The target is the large ribosomal subunit protein bL17 of Lawsonia intracellularis: MRHKNSGKKLNRTPSHRKALFRNMANELIKHGKICTTETKAKELRRIVEPLITLALRNDLHSRRLAFQSMGDHQLVKHLFNNVAPAFVNVPGGYTRITRLALRRKGDCAPMAMIEFTCQKIDEKSI

The starting binder is a nanobody: QVQLQESGGGLVQAGGSLRLSCAASGNISDSNQMGWYRQAPGKEREFVAAIFSDRRPSYADSVKGRFTISRDNAKNTVYLQMNSLKPEDTAVYYCASGFGRYWGQGTQVTVSS

In silico complex, binder last:
């Protein structure tokens, strides 16, 4: 007798999923870009863009909240001092997701690049 | 590993102009974001300007309207045109790639009254 699957977004436990996305967010902040599945890139954007907004507030409470999320003191310092200031006075999103032509072997998952970027002048405003 | 080489620093009168250059070499895949930071004596290093691979710049409020960042992708070189310079702009200017993953050695800019 088959049990109906309740459907989790990524088929992972909440703890494992949280650790996965913490690690990916830290890698994105450290390197400025990462390659992953399109689904993971979209979820990562939802996590990282609020971290940039938080870092732009640049107060003690914001640093504590970022550390709770990131778990790495040096990366929090890097985010607040070096990454977030580049987005001061930038309207709109802080990341761009670009689909890649290649698919992941096995499950054929669509791959994408997620990277920090400003809103393009040519695409969004004139 | 990315190597960053700044040039164009010097002494200039208040109200004058100066153009900084930063050439990137090595593993240039890490140079998609480039920017300028500065450190005045006795102060912490602060953000000045950044440009991304799509050439959309951002600026600190203290320099907006006076400084212009631009990029030549063929040369993998970033420029900072500094106009209407003030004594408060006196600092060591550092080129950075990857949001400060890599740093240049710095170039001195001195603005006299």
């Amino acid at each position: 007798m088959r049990h109906k699957n309740s459907g989790k977004k990524l088929n992972r436990t909440p703890s494992h999923r949280k650790a996965l996305f913490r690690n990916m967010a830290n890698e994105l902040i450290k390197h400025g870009k990462i390659c992953t599945t399109e689904t993971k890139a979209k979820e990562l954007r939802r996590i990282v863009e609020p971290l940039i907004t938080l870092a732009l507030r640049n107060d003690l409470h914001s640093r504590r909240l970022a550390f709770q999320s990131m778990g790495d003191h040096q990366l929090v310092k890097h985010l607040f001092n070096n990454v977030a200031p580049a987005f001061v006075n930038v309207p709109g999103g802080y990341t761009r997701i670009t689909r890649l032509a290649l698919r992941r072997k096995g499950d054929c998952a669509p791959m994408a690049m997620i990277e920090f970027t400003c809103q393009k002048i040519d695409e969004k405003s004139i | 590993q990315v190597q960053l080489q700044e040039s164009g620093g010097g002494l200039v009168q208040a109200g004058g102009s100066l153009r900084l250059s930063c050439a990137a070499s090595g593993n240039i895949s890490d140079s998609n974001q480039m920017g300028w930071y500065r450190q005045a004596p006795g102060k912490e290093r602060e953000f000045v300007a950044a440009i991304f691979s799509d050439r959309r710049p951002s600026y600190a409020d203290s320099v907006k309207g006076r400084f212009t960042i631009s990029r030549d992708n063929a040369k993998n070189t970033v420029y900072l045109q500094m106009n209407s310079l003030k004594p408060e702009d006196t600092a060591v200017y550092y080129c950075a790639s990857g949001f400060g993953r890599y740093w240049g050695q710095g170039t001195q800019v001195t603005v006299s009254s």

The site joins the target's helical residues K30, H31 and much of K77 to F87 with strand residues K33, R96, E115 and F116, and the loops beside them, including T117 to I121. The nanobody, numbered sequentially along its chain, meets it with all three CDR loops and framework residues Y37, F47 and D61. Every structure here, and every rise, fall or lack of change in binding, is calculated rather than measured.

Problem: What follows from mutating the binder's D to E at position 30, N to R at position 32 and P to T at position 57? N32 grazes target E115, while the others have no lasting contact.

Solution: Predicted binding is improved, and this becomes the parent sequence. E30 and R32, both in CDR1, form salt bridges with target K33 and E115 respectively, and R32 lies against C118. T57 only brushes the target. Charge pairing may help, but the mutations are not tested apart here.

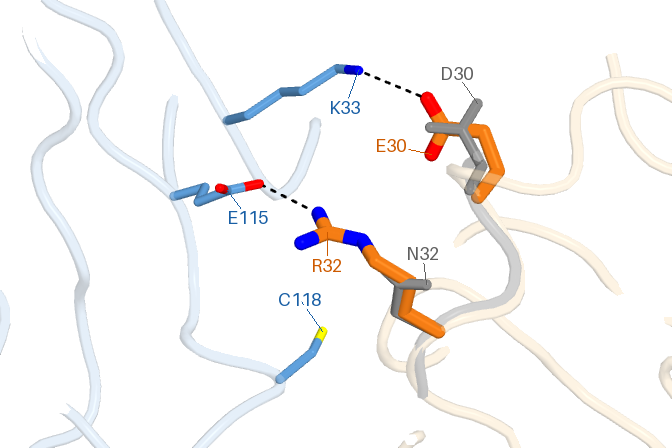
N32R and D30E near target K33, E115 and C118, with old side chains gray, new ones orange and target residues blue. These views use one predicted model apiece and draw its polar contacts as dashes; only those that persist from model to model count as bonds in the text.

Problem: What about G to Y at position 98 in CDR3, where the glycine makes no steady contact?

Solution: Predicted affinity increases, and the mutation is kept. Y98 rests on target G32, K33 and C118 and hydrogen bonds to E115 and the G32 backbone. The ring probably fills unused space while its hydroxyl reaches a polar partner.

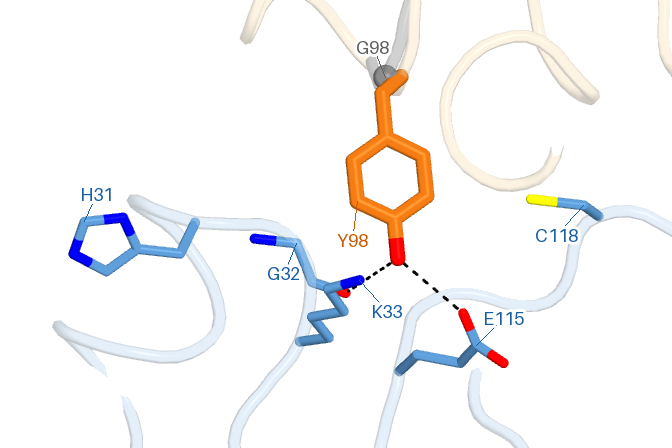
G98Y with target H31, G32, K33, E115 and C118.

Problem: How does the binder take E to D at position 30, Q to M at position 33 and D to S at position 54? E30 pairs with target K33, Q33 skims A86 and C118, and D54 touches Q119 and bonds to the K120 backbone.

Solution: Predicted binding is reduced, so the parent sequence stands. S54 bonds to the C118 backbone and M33 skims A86, but D30 loses the salt bridge. Binder R32 also sits near target R96, and these like charges may repel.

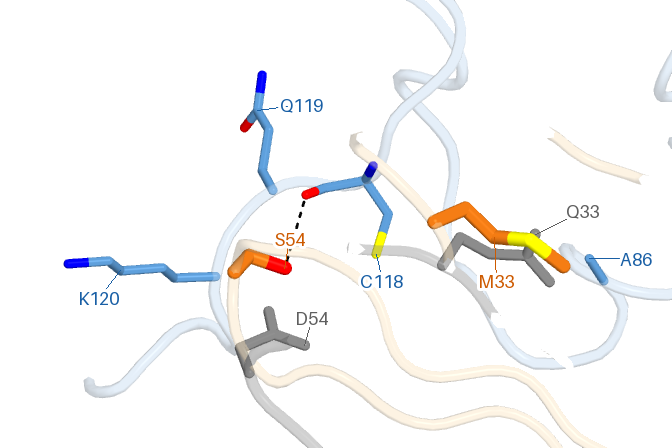
D54S and Q33M with target A86, C118, Q119 and K120.

Problem: Does T to P at position 57 matter, when this CDR2 threonine has no steady contact in the parent sequence?

Solution: Restoring proline is predicted to diminish binding and is dropped. P57 makes no contact either, but neighbouring R56 comes away from target K120. Proline may restrict the loop's shape, which suggests that T57 contributed to the first round's gain.

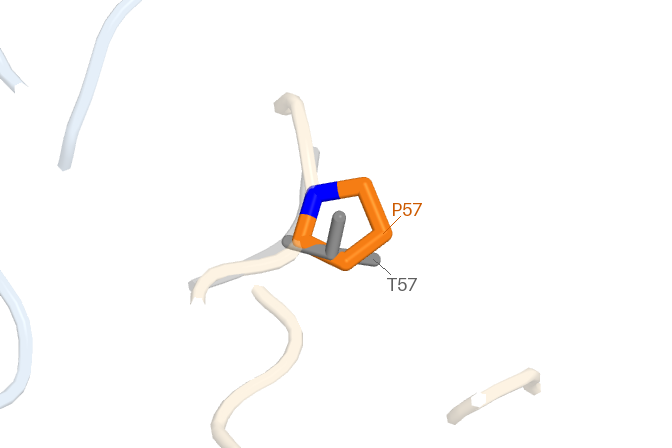
T57P, with no target residue close enough to draw.

Problem: What comes of R to W at position 32, S to F at position 53 and R to T at position 101? R32 lies against target C118, S53 grazes it, and R101 touches H31 and bonds to its backbone.

Solution: Predicted affinity is much lower, and the variant is discarded. T101 keeps both contacts with H31, but W32 finds no partner and F53 hardly reaches Q119. The added rings seem to offer little, though no single mutation can be blamed.

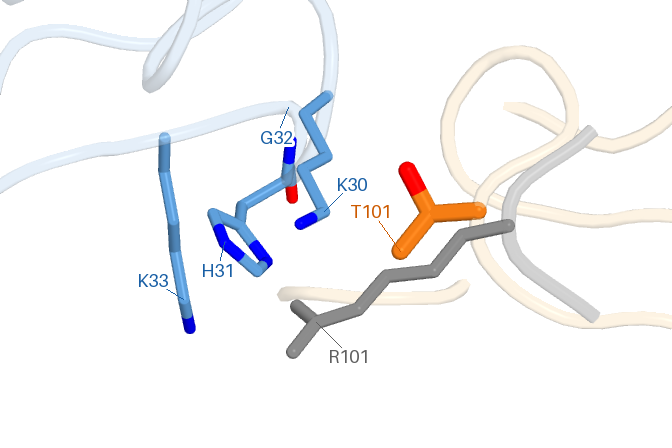
R101T with target K30, H31, G32 and K33.

Problem: What happens with R to Q at position 56, S to G at position 58 and G to L at position 100? R56 leans on target K120, S58 touches A86 and bonds to the P85 backbone, and G100 brushes H78.

Solution: This is expected to be a far weaker binder and is set aside. No reliable bound arrangement emerges, so new contacts cannot be read. Losing two CDR2 contact residues together could be responsible.

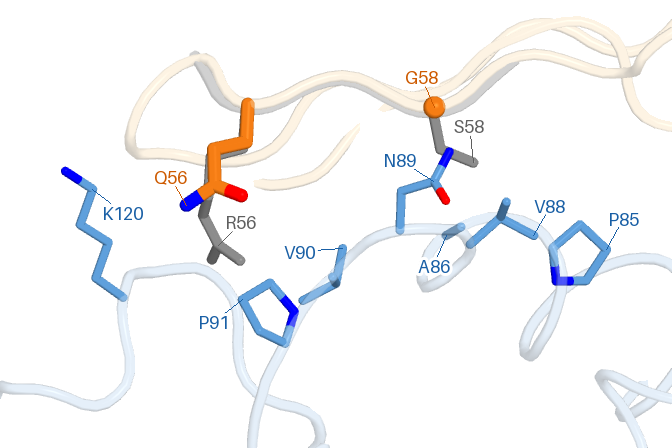
R56Q and S58G, overlaid on the parent's pose, with target P85, A86, V88 to P91 and K120.

Problem: And R to I at position 32, R to D at position 56 and S to M at position 58? These residues meet target C118, K120 and the P85–A86 pair, respectively.

Solution: Predicted binding is sharply reduced, and the parent sequence stays. The model again cannot place the binder with confidence. Both such rounds replace R56 and S58, hinting that at least one matters.

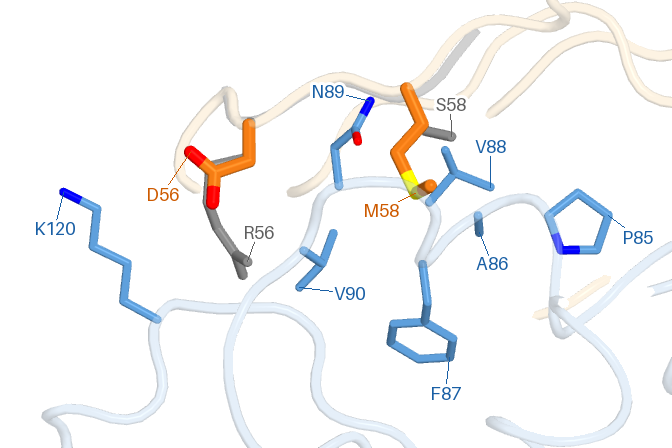
R56D and S58M, overlaid on the parent's pose, with target P85 to V90 and K120.

Problem: What results from E to D at position 30, R to S at position 32 and D to S at position 54? E30 pairs with target K33, R32 touches C118, and D54 meets Q119 and the K120 backbone.

Solution: The combination is predicted to boost binding and becomes the parent sequence. D30 keeps the salt bridge, S54 bonds to the C118 backbone, and R56 gains contact with I121, while S32 has no steady partner. The same mutations at 30 and 54 fared worse alongside R32 and M33, so context counts. Removing R32 may avoid repulsion from target R96.

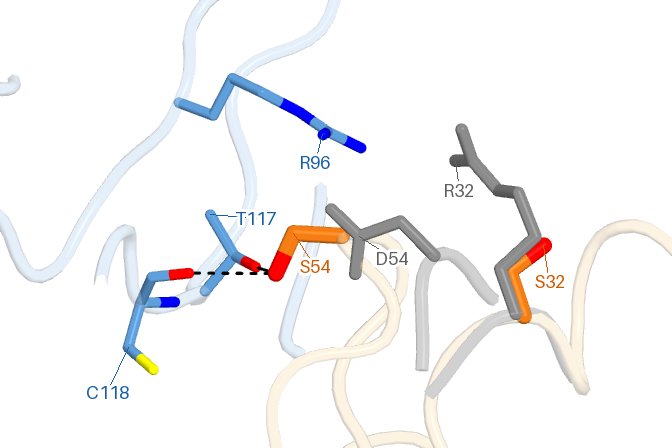
D54S and R32S with target R96, T117 and C118.

Problem: What does R to N at position 101 do, given that this CDR3 arginine touches and hydrogen bonds to target H31?

Solution: Predicted affinity decreases steeply, so arginine stays. N101 preserves the H31 contacts, and Y98 gains a bond to target K33. However, S29 and D30 lose their links to K33, and Y98 its bond to E115. Arginine may steady this whole corner indirectly.

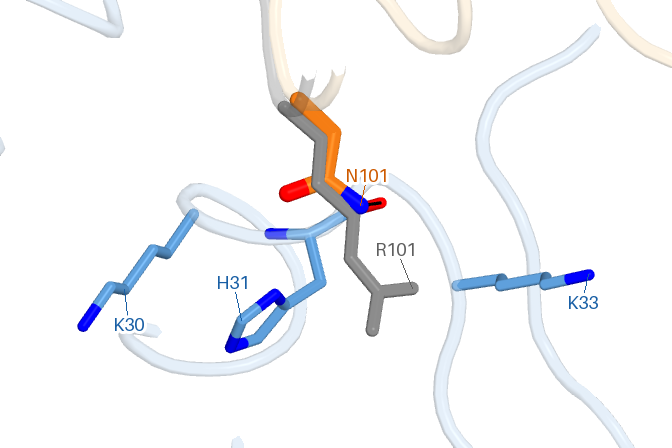
R101N with target K30, H31 and K33.

Problem: How do F to M at position 52, S to Q at position 53 and F to Y at position 99 fare? F52 covers target A86, F87, T117 and C118, S53 bonds to E115, and F99 covers V83, A86, F87 and F116.

Solution: Predicted binding is greatly reduced, and none is kept. Y99 retains the phenylalanine's contacts, but M52 only skims T117 and C118, and Q53 loses E115. Bonds from S54 and R56 also go, suggesting that CDR2 has loosened.

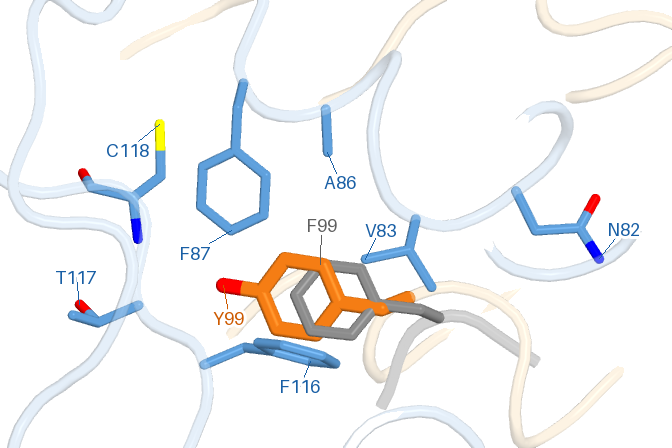
F99Y with target N82, V83, A86, F87, F116, T117 and C118.

Problem: What is the effect of A to G at position 50, a CDR2 residue that only grazes target A86?

Solution: Predicted affinity is far lower, and alanine is retained. G50 has no steady contact, and S29, S53 and S54 lose their hydrogen bonds to the target. So faint a contact hardly explains the drop, but glycine's flexibility may unsettle the strand leading into CDR2.

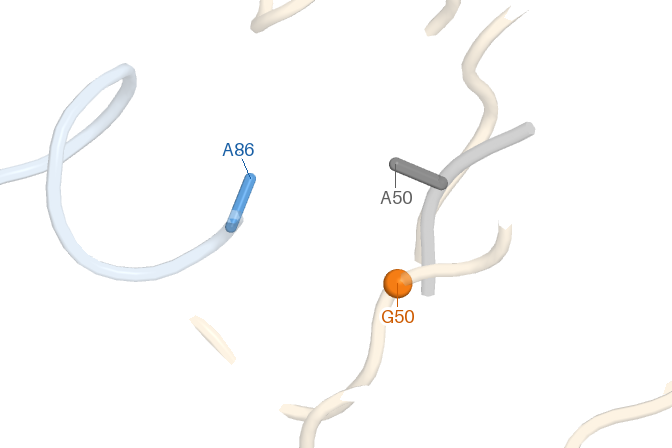
A50G with target A86.

Problem: What about F to G at position 52, S to D at position 58 and Y to W at position 59? F52 covers the patch around target F87, S58 bonds to the A86 backbone, and the Y59 backbone bonds to N89.

Solution: The variant is expected to be a much weaker binder and is dropped. Its placement is too uncertain to show contacts. Removing the F52 ring is one plausible cause among the three.

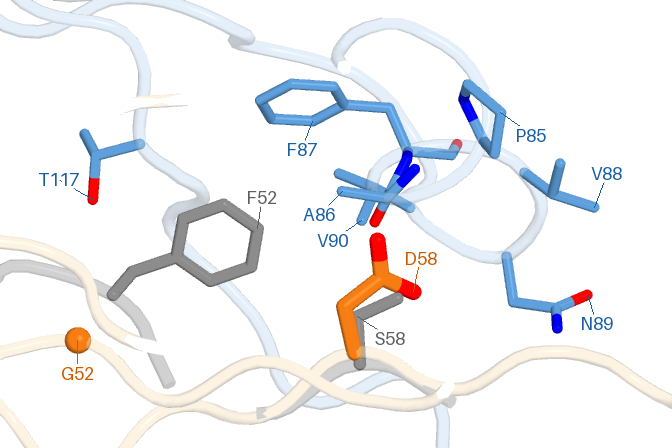
F52G and S58D, overlaid on the parent's pose, with target P85 to V90 and T117.

Problem: What follows from S to W at position 29, R to W at position 56 and Y to H at position 98? The S29 backbone bonds to target K33, R56 runs along C118 to I121 and bonds to the Q119 backbone, and Y98 meets G32, K33 and E115.

Solution: These mutations are predicted to diminish binding severely and are not kept. The binder shifts: W56 lies on P91, C118 and K120, W29 has no steady contact, and H98 merely brushes H31. Weakening the hold around K33 probably contributes.

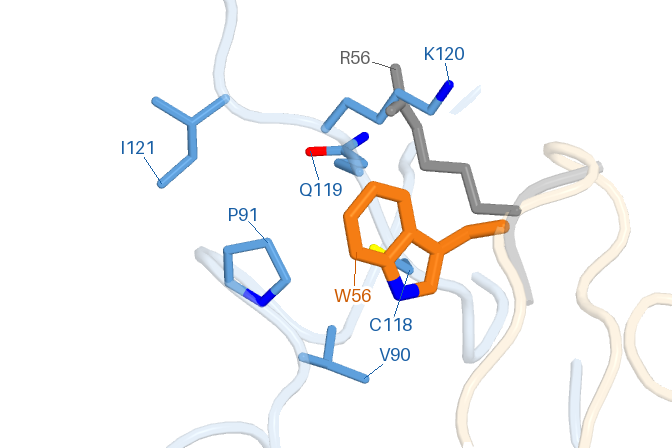
R56W with target V90, P91 and C118 to I121.

Problem: How does the binder respond to F to W at position 52, S to K at position 54 and Y to R at position 98? F52 covers the F87 patch on the target, S54 bonds to the C118 backbone, and Y98 meets G32, K33 and E115.

Solution: Predicted affinity decreases, leaving the parent sequence in place. W52 still covers most of the patch and bonds to the F116 backbone. K54 finds no partner, R98 trades E115 for H31, and R56 approaches target R96. Extra positive charge may be unwelcome near R96 and K33.

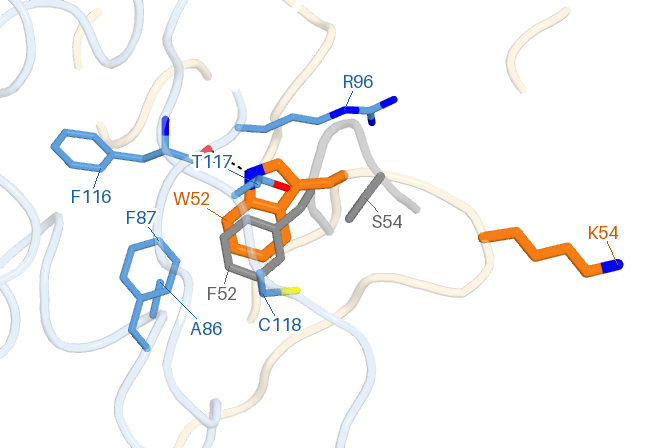
F52W and S54K with target A86, F87, R96, F116, T117 and C118.

Problem: What happens with S to T at position 53, S to D at position 54 and R to L at position 101? They currently hydrogen bond to target E115, the C118 backbone and H31, respectively.

Solution: Predicted binding is reduced, so these are dropped. T53 keeps the E115 bond and D54 bonds to T117, while L101 touches H31 but cannot hydrogen bond through its side chain. S29 again loses K33, consistent with an indirect role for R101.

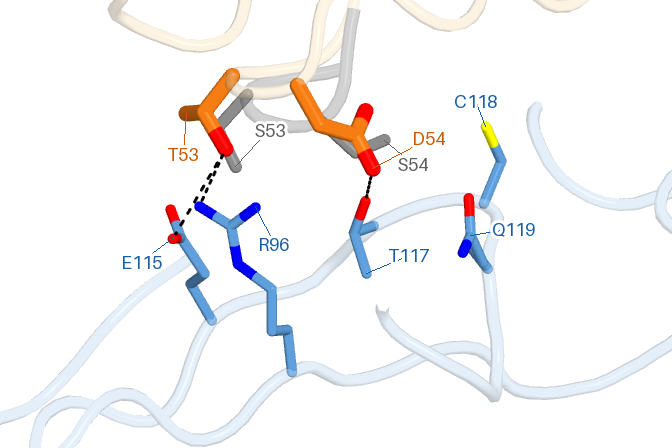
S54D and S53T with target R96, E115, T117, C118 and Q119.

Problem: What comes of S to E at position 54, R to L at position 56 and R to L at position 101? S54 bonds to the target's C118 backbone, R56 runs along C118 to I121, and R101 holds H31.

Solution: Predicted affinity is much lower, and the parent sequence remains. E54 gains a salt bridge with R96, but L56 reaches only C118 and K120, L101 lacks the H31 bond, and S53 loses E115. The new charge pair apparently cannot offset these losses.

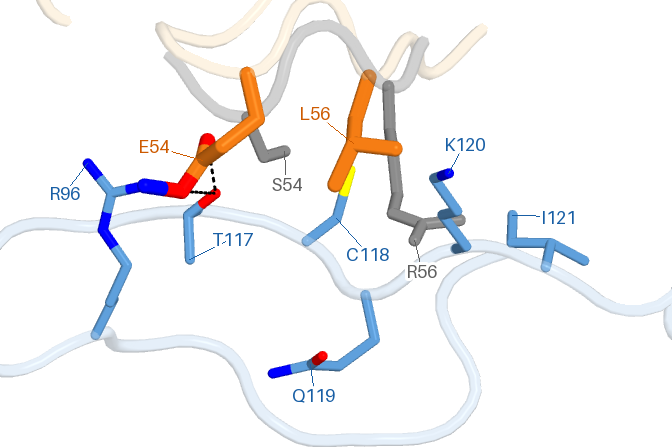
R56L and S54E with target R96 and T117 to I121.

The best design comes from the eighth round, and its predicted affinity is far higher than the start's, with a confidently modelled interface. It carries S32, S54, T57 and Y98, with position 30 back at D: QVQLQESGGGLVQAGGSLRLSCAASGNISDSSQMGWYRQAPGKEREFVAAIFSSRRTSYADSVKGRFTISRDNAKNTVYLQMNSLKPEDTAVYYCASYFGRYWGQGTQVTVSS

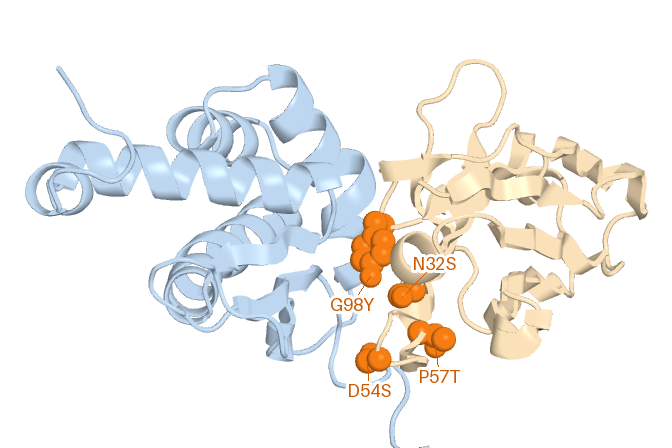
The final complex, with the target pale blue, the binder pale orange and side chains that differ from the start as orange spheres.

The predictions favor aromatic binder residues, F47, F52 and F99, over the target's largely nonpolar surface of V83, P85, A86, F87 and F116, with Y37 and D61 bonding to N82 and N89 at its edges. Near target H31, K33 and E115, they favor tyrosine at 98, arginine at 101 and an acid at 30. In CDR2 they favor small hydroxyl side chains at 53, 54 and 58 for hydrogen bonding, and a long arginine at 56 along the target's C118 to I121 loop.

Single mutations argue against glycine at 50 or 98, proline at 57 and asparagine at 101. Evidence from combined mutations is less certain, but suggests avoiding loss of the ring at 52, replacement of R56 or S58, and added positive charge near target R96.